Mutating a nanobody against the ribonuclease VapC

The target is VapC, a bacterial ribonuclease from a family of toxin–antitoxin systems.

Target sequence: MMKLTLDSSVIIAALRKQEPMHHQCRLLLQQVKEGKYMALESAIVLVEVTAAIRRRTGSRRLARQVRENLLQLDFLFFLELTESRMNSAARIGERVSLKGMDAIIAQVAEEEDSVLVTLDREFAEKVAEIVSVEEVEKLLAEG

The site considered here spans strand residues K3, M38, L40, F77, F78 and L79, loop residues M1, G35, D74 and F75, and helix residues K33 and E112. The binder is a 113-residue nanobody, numbered sequentially along its chain.

Starting binder: QVQLVESGGGLVQPGRSLRLSCAASGYTLSDKIVAWYRQAPGKQRELVASILSDGRTAYADSVKGRFTISRDNGKNTVYLQMNSLKPEDTAVYYCNVPSEGYWGQGTQVTVSS

Folding the sequences together gives this model.
């Protein structure tokens, strides 16, 4: 059974009907909830998704609901931002030219030997040499 | 050589309890995610419960409130306490370290009136 690390783009798309990949990302999150995959996330992803929902909708209530729902989604775990993990993420940033948040997300995939899933092609290409990367559509076809 | 060995299954009446054990040899569980899966005849394996190295747990909706996963690092063993068993819980139960892709032979749990 596969462990996944989803970046914020996948989760935001699952939550917003306006996103081109909405349907596919929503199905993937449903497969996580159903136990087909285990999703291991940096805690920073919870912050990024919550903030994005607040900014894009203007709704405090919706942002709160999203945060609470993500924290209760079965088989989706938010891993702590410990000093050890932050140091490891910084070392990834030494090896690969990444935005800070991308390095933090990639660190979880490296630590857990999970498959990184992102809608950001540049991020996927940059980290493919250090972590396993897979597209949402391929994961859905395998299932 | 890594082995995961499940035990503690059996035949029980509905409403009864069983405690399954997952013992590892050649491999240390304390810093790993460990999960219990089950497979009923003619069905795909499904994730039942998981425990992270820091002790956080998650459960499938069908077993929440009835099953408890736990870890004893001193014995290199993970447990599944199954209470209030139902006929729908009848399956072969497997423990797994998800990153390894390795499956043992499992332990049969049969709940029948």
């Amino acid at each position: 059974m596969m462990k996944l690390t989803l970046d914020s783009s996948v989760i935001i798309a699952a939550l917003r009907k306006q996103e081109p990949m909405h349907h596919q990302c929503r199905l993937l999150l449903q497969q996580v909830k159903e136990g087909k995959y285990m999703a291991l996330e940096s805690a920073i992803v919870l912050v990024e998704v919550t903030a994005a929902i607040r900014r894009r909708t203007g709704s405090r209530r919706l942002a709160r609901q999203v945060r609470e729902n993500l924290l209760q989604l079965d088989f989706l775990f938010f891993l702590e931002l410990t000093e050890s993990r932050m140091n490891s993420a910084a070392r990834i940033g030494e090896r690969v030219s990444l935005k800070g948040m991308d390095a933090i997300i990639a660190q979880v995939a490296e630590e857990e030997d999970s498959v990184l899933v992102t809608l950001d092609r540049e991020f996927a290409e940059k980290v493919a040499e250090i972590v396993s990367v897979e597209e949402v559509e391929k994961l859905l076809a395998e299932g | 050589q890594v082995q995961l060995v499940e035990s503690g299954g059996g035949l029980v009446q509905p409403g009864r309890s069983l405690r399954l054990s997952c013992a590892a040899s050649g491999y240390t569980l304390s810093d790993k995610i460990v999960a219990w899966y089950r497979q009923a005849p003619g069905k795909q394996r499904e994730l039942v419960a998981s425990i992270l190295s820091d002790g956080r747990t998650a459960y499938a909706d069908s077993v929440k409130g009835r099953f408890t996963i736990s870890r004893d690092n001193g014995k290199n063993t993970v447990y599944l306490q199954m209470n209030s068993l139902k006929p729908e819980d009848t399956a072969v139960y497997y423990c797994n370290v998800p990153s390894e892709g390795y499956w043992g032979q499992g332990t049969q749990v049969t709940v029948s009136s």

All structures and binding outcomes here are predictions, with no measurements behind them. Each candidate carries mutations in the binder and is compared with the parent sequence, the best design so far. The first parent has no reliably modelled position on the target.

1. Honestly, the R56Y mutant looks like a step backward in predicted binding. This CDR2 position trades a positive charge for an aromatic ring. Neither version docks convincingly, so contacts cannot explain the difference, and R56 stays.

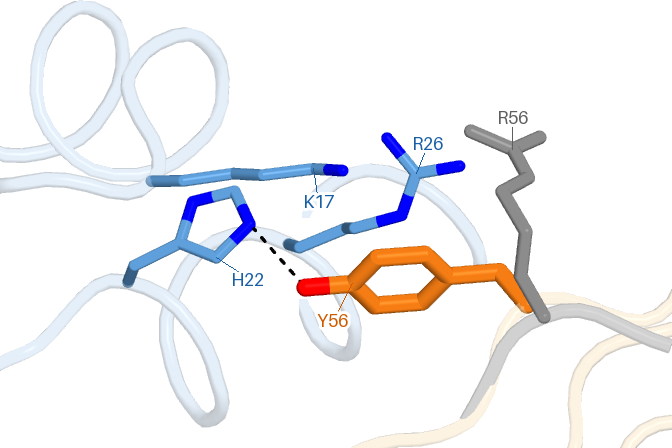
R56Y near target K17, H22 and R26, with the old binder laid onto the new pose; close-ups show old side chains in gray, new ones in orange and target residues in blue. Each close-up shows one of several predicted models, with close polar atoms joined by dashes; some don't hold up in repeat predictions, and the text doesn't count them.

2. According to the prediction, R56I in CDR2 with S99W in CDR3 makes the binder worse at holding the target. Both add hydrophobic surface, but the placement remains uncertain and neither can be blamed individually. The parent is kept.

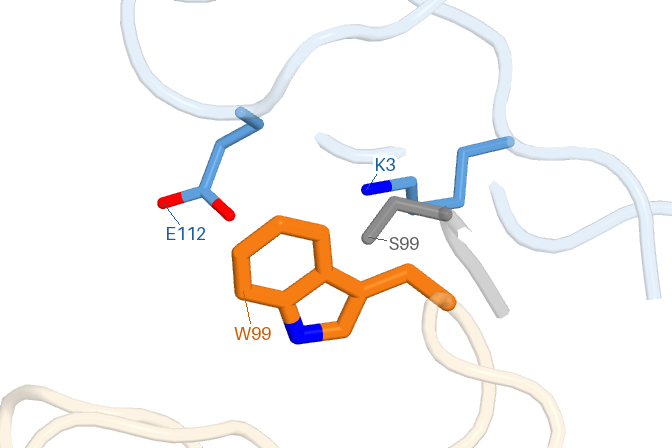
S99W with target K3 and E112.

3. With S50A installed in CDR2, the binder is expected to prove a superior one. A credible complex now appears, with A50 resting against target F77. Removing the hydroxyl probably spares the cost of burying a polar group beside an aromatic ring. This candidate becomes the parent.

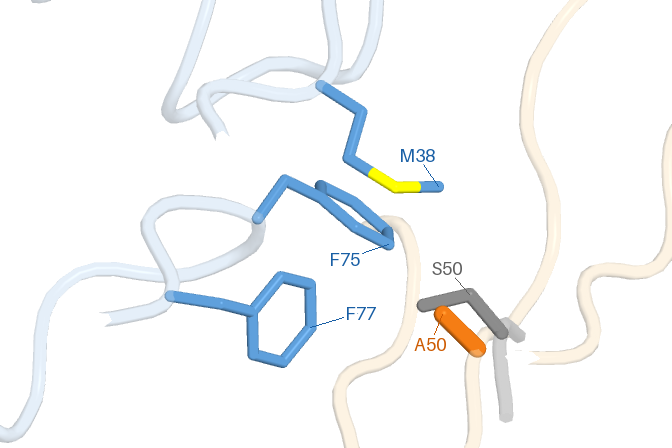
S50A with target M38, F75 and F77.

4. A50V and R56Q, both in CDR2, may render the binder far more potent than the parent sequence in modelled binding. Where alanine meets target F77, the branched valine also reaches M38 and F75. Q56 keeps arginine's hydrogen bond to the target F78 backbone and adds packing against F77.

The pose shifts: binder L47 moves from target M38 to M1, binder A60 leaves target F75, and the backbone of binder P98 loses its hydrogen bond to target K3. This comparison cannot divide the credit, and both mutations are carried forward.

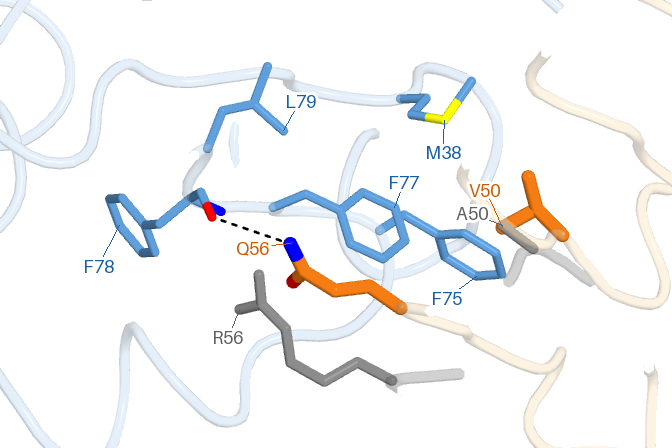
A50V and R56Q with target M38, F75, F77, F78 and L79.

5. Computed result: I33L in the binder's CDR1 weakens binding to the target. Isoleucine lies against target M38 and L40, while leucine retains only M38. The isomers branch differently, which may cost the L40 contact in this setting. I33 stays.

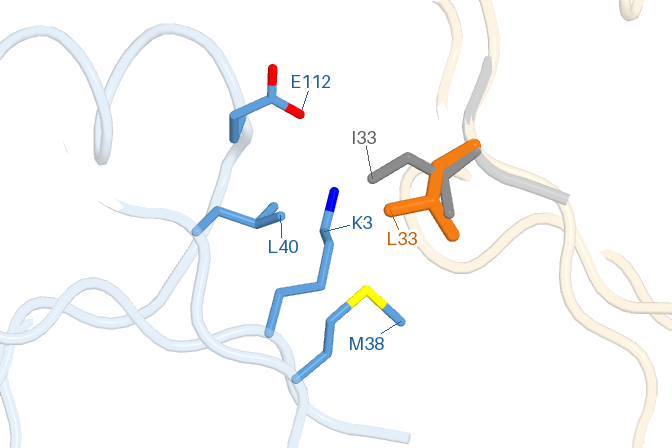
I33L with target K3, M38, L40 and E112.

6. The mutant combining Y59W in CDR2 and P98T in CDR3 looks, in the model, like a large step backward. Like tyrosine, W59 only grazes target D74 and F75. T98 leans on target K3, whereas proline just brushes M1. These contacts do not explain the loss, though removing proline could loosen the loop. Neither mutation is kept.

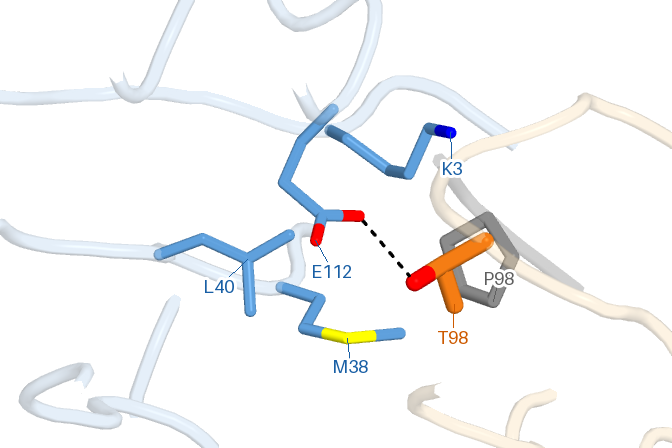
P98T with target K3, M38, L40 and E112, the old binder laid onto the new pose.

7. According to the prediction, Q56I with Y59S, both in CDR2, makes the binder much worse at holding the target. The parent's Q56 lies against target F77 and hydrogen-bonds to the F78 backbone, while Y59 sits at the rim. The candidate has no dependable placement. Isoleucine's side chain cannot hydrogen-bond, a plausible cause, but Y59S may also contribute. Both are dropped.

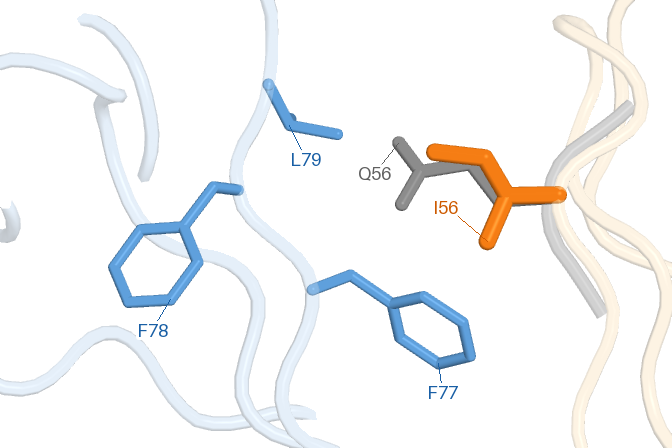
Q56I with target F77, F78 and L79, the variant laid onto the earlier design's pose.

8. With Q56R installed, restoring the original CDR2 residue, the binder is predicted to prove far inferior. Both side chains touch target F77 and hydrogen-bond to the F78 backbone, so the contacts offer no explanation. Arginine's length and charge may be costly beside this nonpolar surface. The reversal isolates glutamine's advantage over arginine when valine is at 50, and Q56 stays.

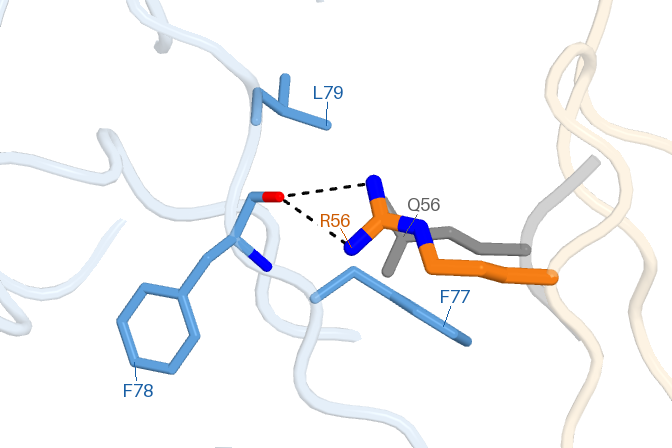
Q56R with target F77, F78 and L79.

9. Y59G in CDR2 may render the binder less potent than the parent, going by the model. Either residue makes only glancing contact with target D74 and F75. Tyrosine may instead support the nanobody's own structure, which flexible glycine would do poorly. Y59 is retained.

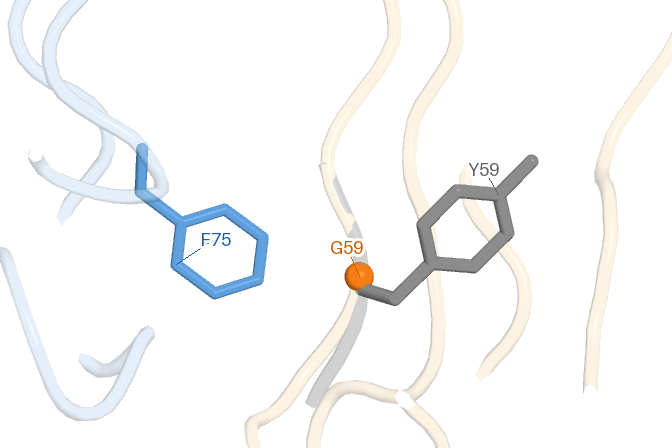
Y59G with target F75.

10. Computed result: D54L in CDR2 with S99D in CDR3 greatly weakens binding. In the parent, D54 just skims target L79 and S99 skims target K3. Leucine beside leucine and aspartate beside lysine sound complementary, yet the candidate loses its defined pose. The cause cannot be assigned to either mutation, and the parent stands.

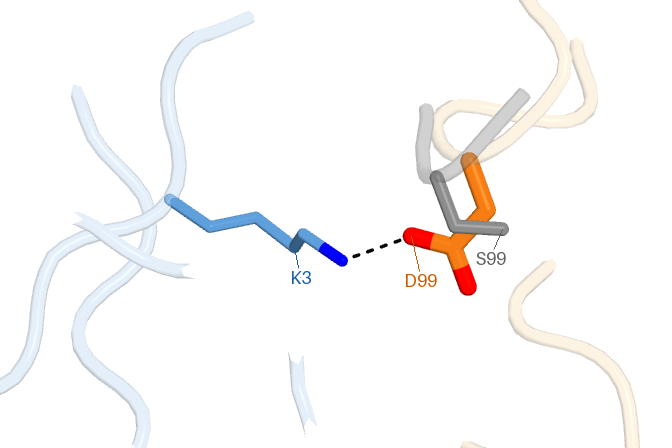
S99D with target K3.

11. Honestly, the A58W mutant looks like a step backward in the prediction. Alanine at this CDR2 position nestles against target F75 and F77; tryptophan meets D74 and F77, and the pose moves. Binder Y37 gains target F75, binder S53 hydrogen-bonds to target E112, and binder D54 forms a salt bridge with target R85.

However, binder V50 loses target M38 and F75, and binder L47 loses target M1. The bulky ring seems to displace hydrophobic packing that the new contacts do not replace. A58 stays.

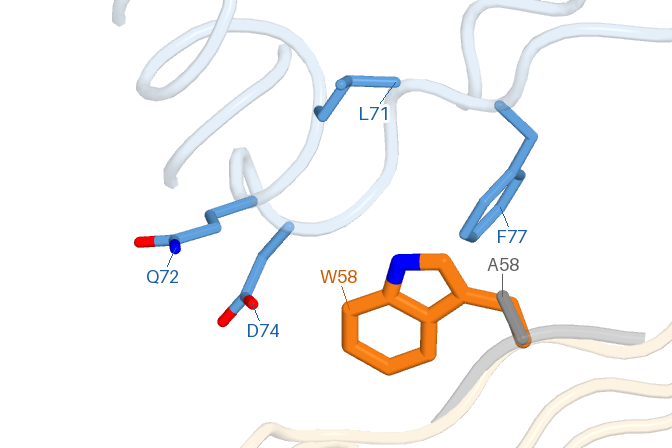
A58W with target L71, Q72, D74 and F77, the old binder laid onto the new pose.

12. According to the prediction, A58S in CDR2 with G101N in CDR3 makes the binder better at holding the target. Serine preserves alanine's packing with target F75 and F77 and adds a hydrogen bond to the F75 backbone. Binder L52 also gains contact with target L40. Position 101 has no persistent target contact before or after, so serine is the likelier contributor, though it is not tested alone. Both mutations enter the parent.

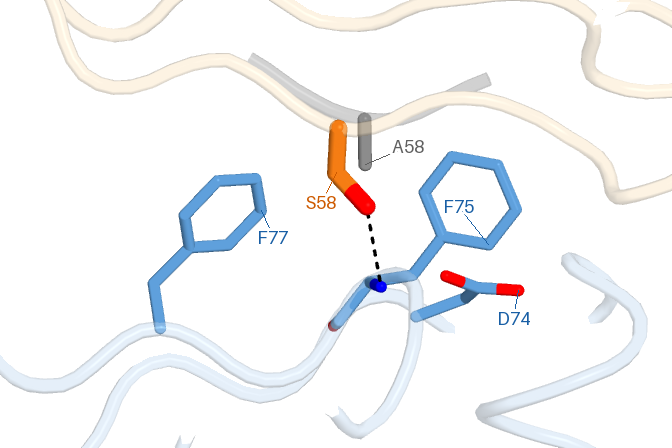
A58S with target D74, F75 and F77.

13. With L52F and Y59I installed in CDR2, the binder is expected to prove far inferior. The parent's L52 fits against target L40 and F77, and Y59 lightly touches target D74 and F75. The candidate no longer docks reliably. Phenylalanine may crowd the interface, or isoleucine may remove structural support; the two cannot be separated. Neither is adopted.

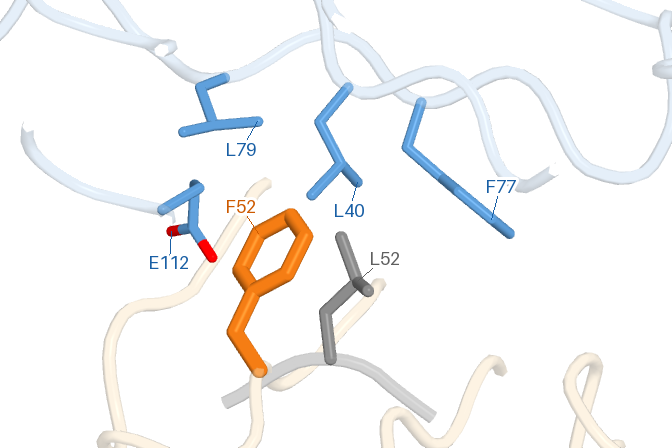
L52F with target L40, F77, L79 and E112.

14. S58Y in CDR2 may render the binder much less potent than the parent sequence, as modelled. Tyrosine keeps target F77 and hydrogen-bonds to the F78 backbone, but gives up serine's packing and hydrogen bond with F75.

The pose shifts much as with tryptophan: binder Y37, S53 and D54 pick up target F75, E112 and R85, respectively. Binder V50 again loses target M38 and F75, and binder L47 leaves target G35. Large rings appear not to fit here, and S58 stays.

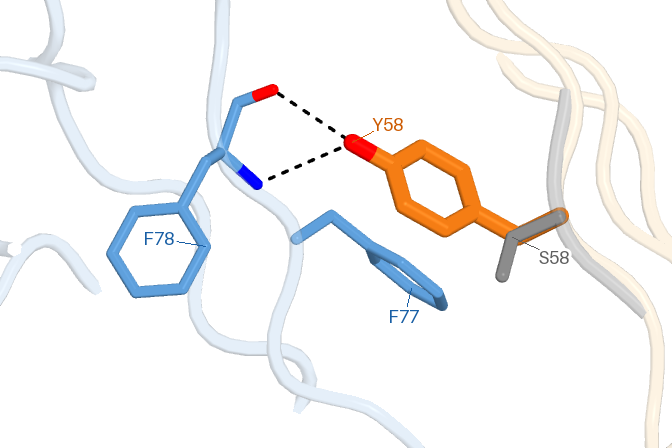
S58Y with target F77 and F78, the old binder laid onto the new pose.

15. Computed result: V50S in the binder's CDR2 weakens binding. Valine spans target M38, F75 and F77, whereas serine keeps only F75. Binder P98 gains target M38, apparently without compensating. This agrees with the earlier preference for a nonpolar residue at 50, and valine is kept.

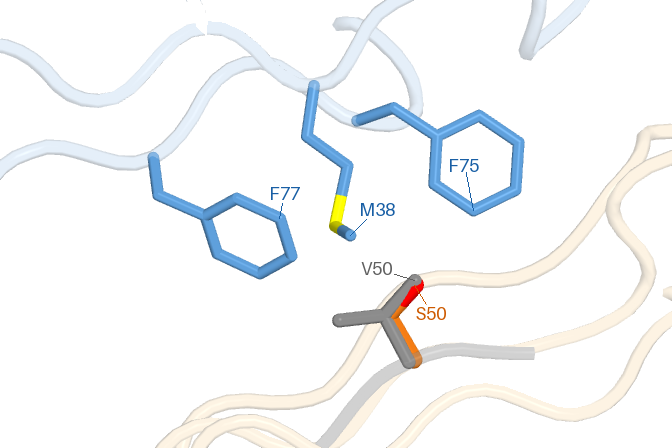
V50S with target M38, F75 and F77.

16. The mutant combining I33L in CDR1 and V50A in CDR2 looks like a wash in predicted binding. This time L33 retains both target M38 and L40. A50 only brushes valine's partners, target M38, F75 and F77, while binder L47 and P98 close in on M38. Neighbours may be making up for the smaller side chain, which suggests that the cost of I33L depends on its surroundings. The parent is unchanged.

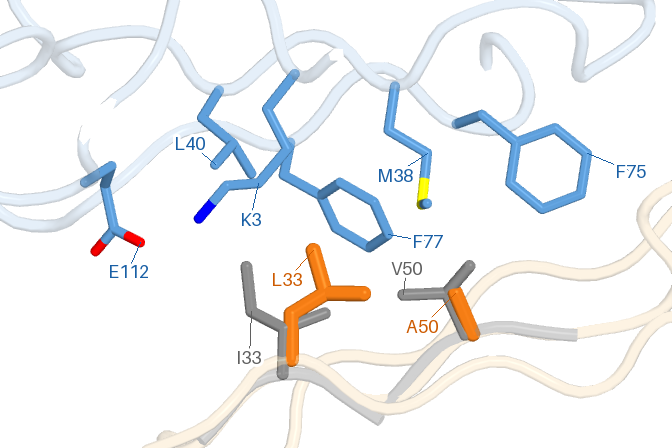
I33L and V50A with target K3, M38, L40, F75, F77 and E112.

17. According to the prediction, S58D in CDR2 makes the binder much worse at holding the target. Aspartate preserves the hydrogen bond to the target F75 backbone and the packing with F75 and F77, but brings a negative charge close to target D74. Repulsion, along with partial burial of that charge, is the likely cause. S58 stays.

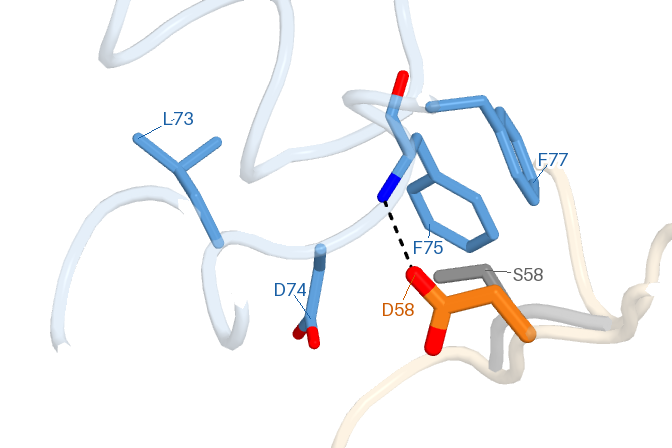
S58D with target L73, D74, F75 and F77.

The best design overall is candidate 12, which differs from the start by S50V, R56Q, A58S and G101N. Its predicted binding is far better than the start's, and its interface is modelled with confidence.

Final binder: QVQLVESGGGLVQPGRSLRLSCAASGYTLSDKIVAWYRQAPGKQRELVAVILSDGQTSYADSVKGRFTISRDNGKNTVYLQMNSLKPEDTAVYYCNVPSENYWGQGTQVTVSS

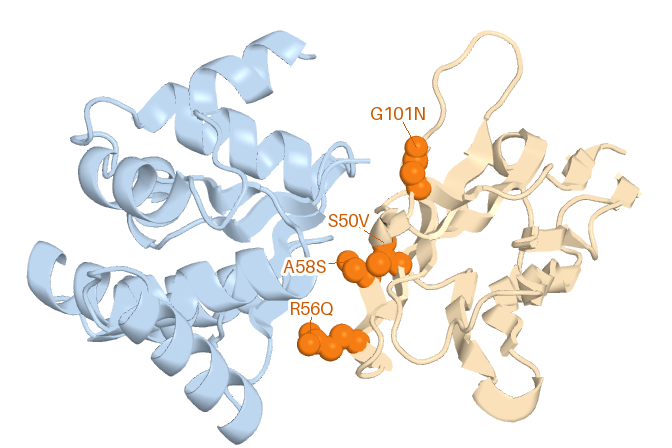
The whole final complex, with the target pale blue, the binder pale orange and side chains that differ from the start as orange spheres.

The predictions favor a binder that covers the target's hydrophobic patch of M38, L40, F75 and F77 with compact nonpolar side chains. Binder V50 sits at the centre, flanked by I33 and L52; alanine at 50 does about as well when paired with L33. In the binder framework, Y37 meets target M1, and L47 meets target M1, G35 and F75. At the edge, binder D61 and K64 form salt bridges with target K33 and D74, respectively, though D61 also lies near the like-charged D74. These framework positions are not tested by mutation.

Beside the patch, the predictions favor neutral polar residues that pack while hydrogen-bonding to the target's backbone: glutamine at binder 56 for target F78, and a small serine at binder 58 for target F75. They disfavor serine at 50, arginine at 56, and large rings or a negative charge at 58. They also favor keeping binder Y59 despite its slight contact, since every candidate that replaces it fares worse, although only glycine is tested alone.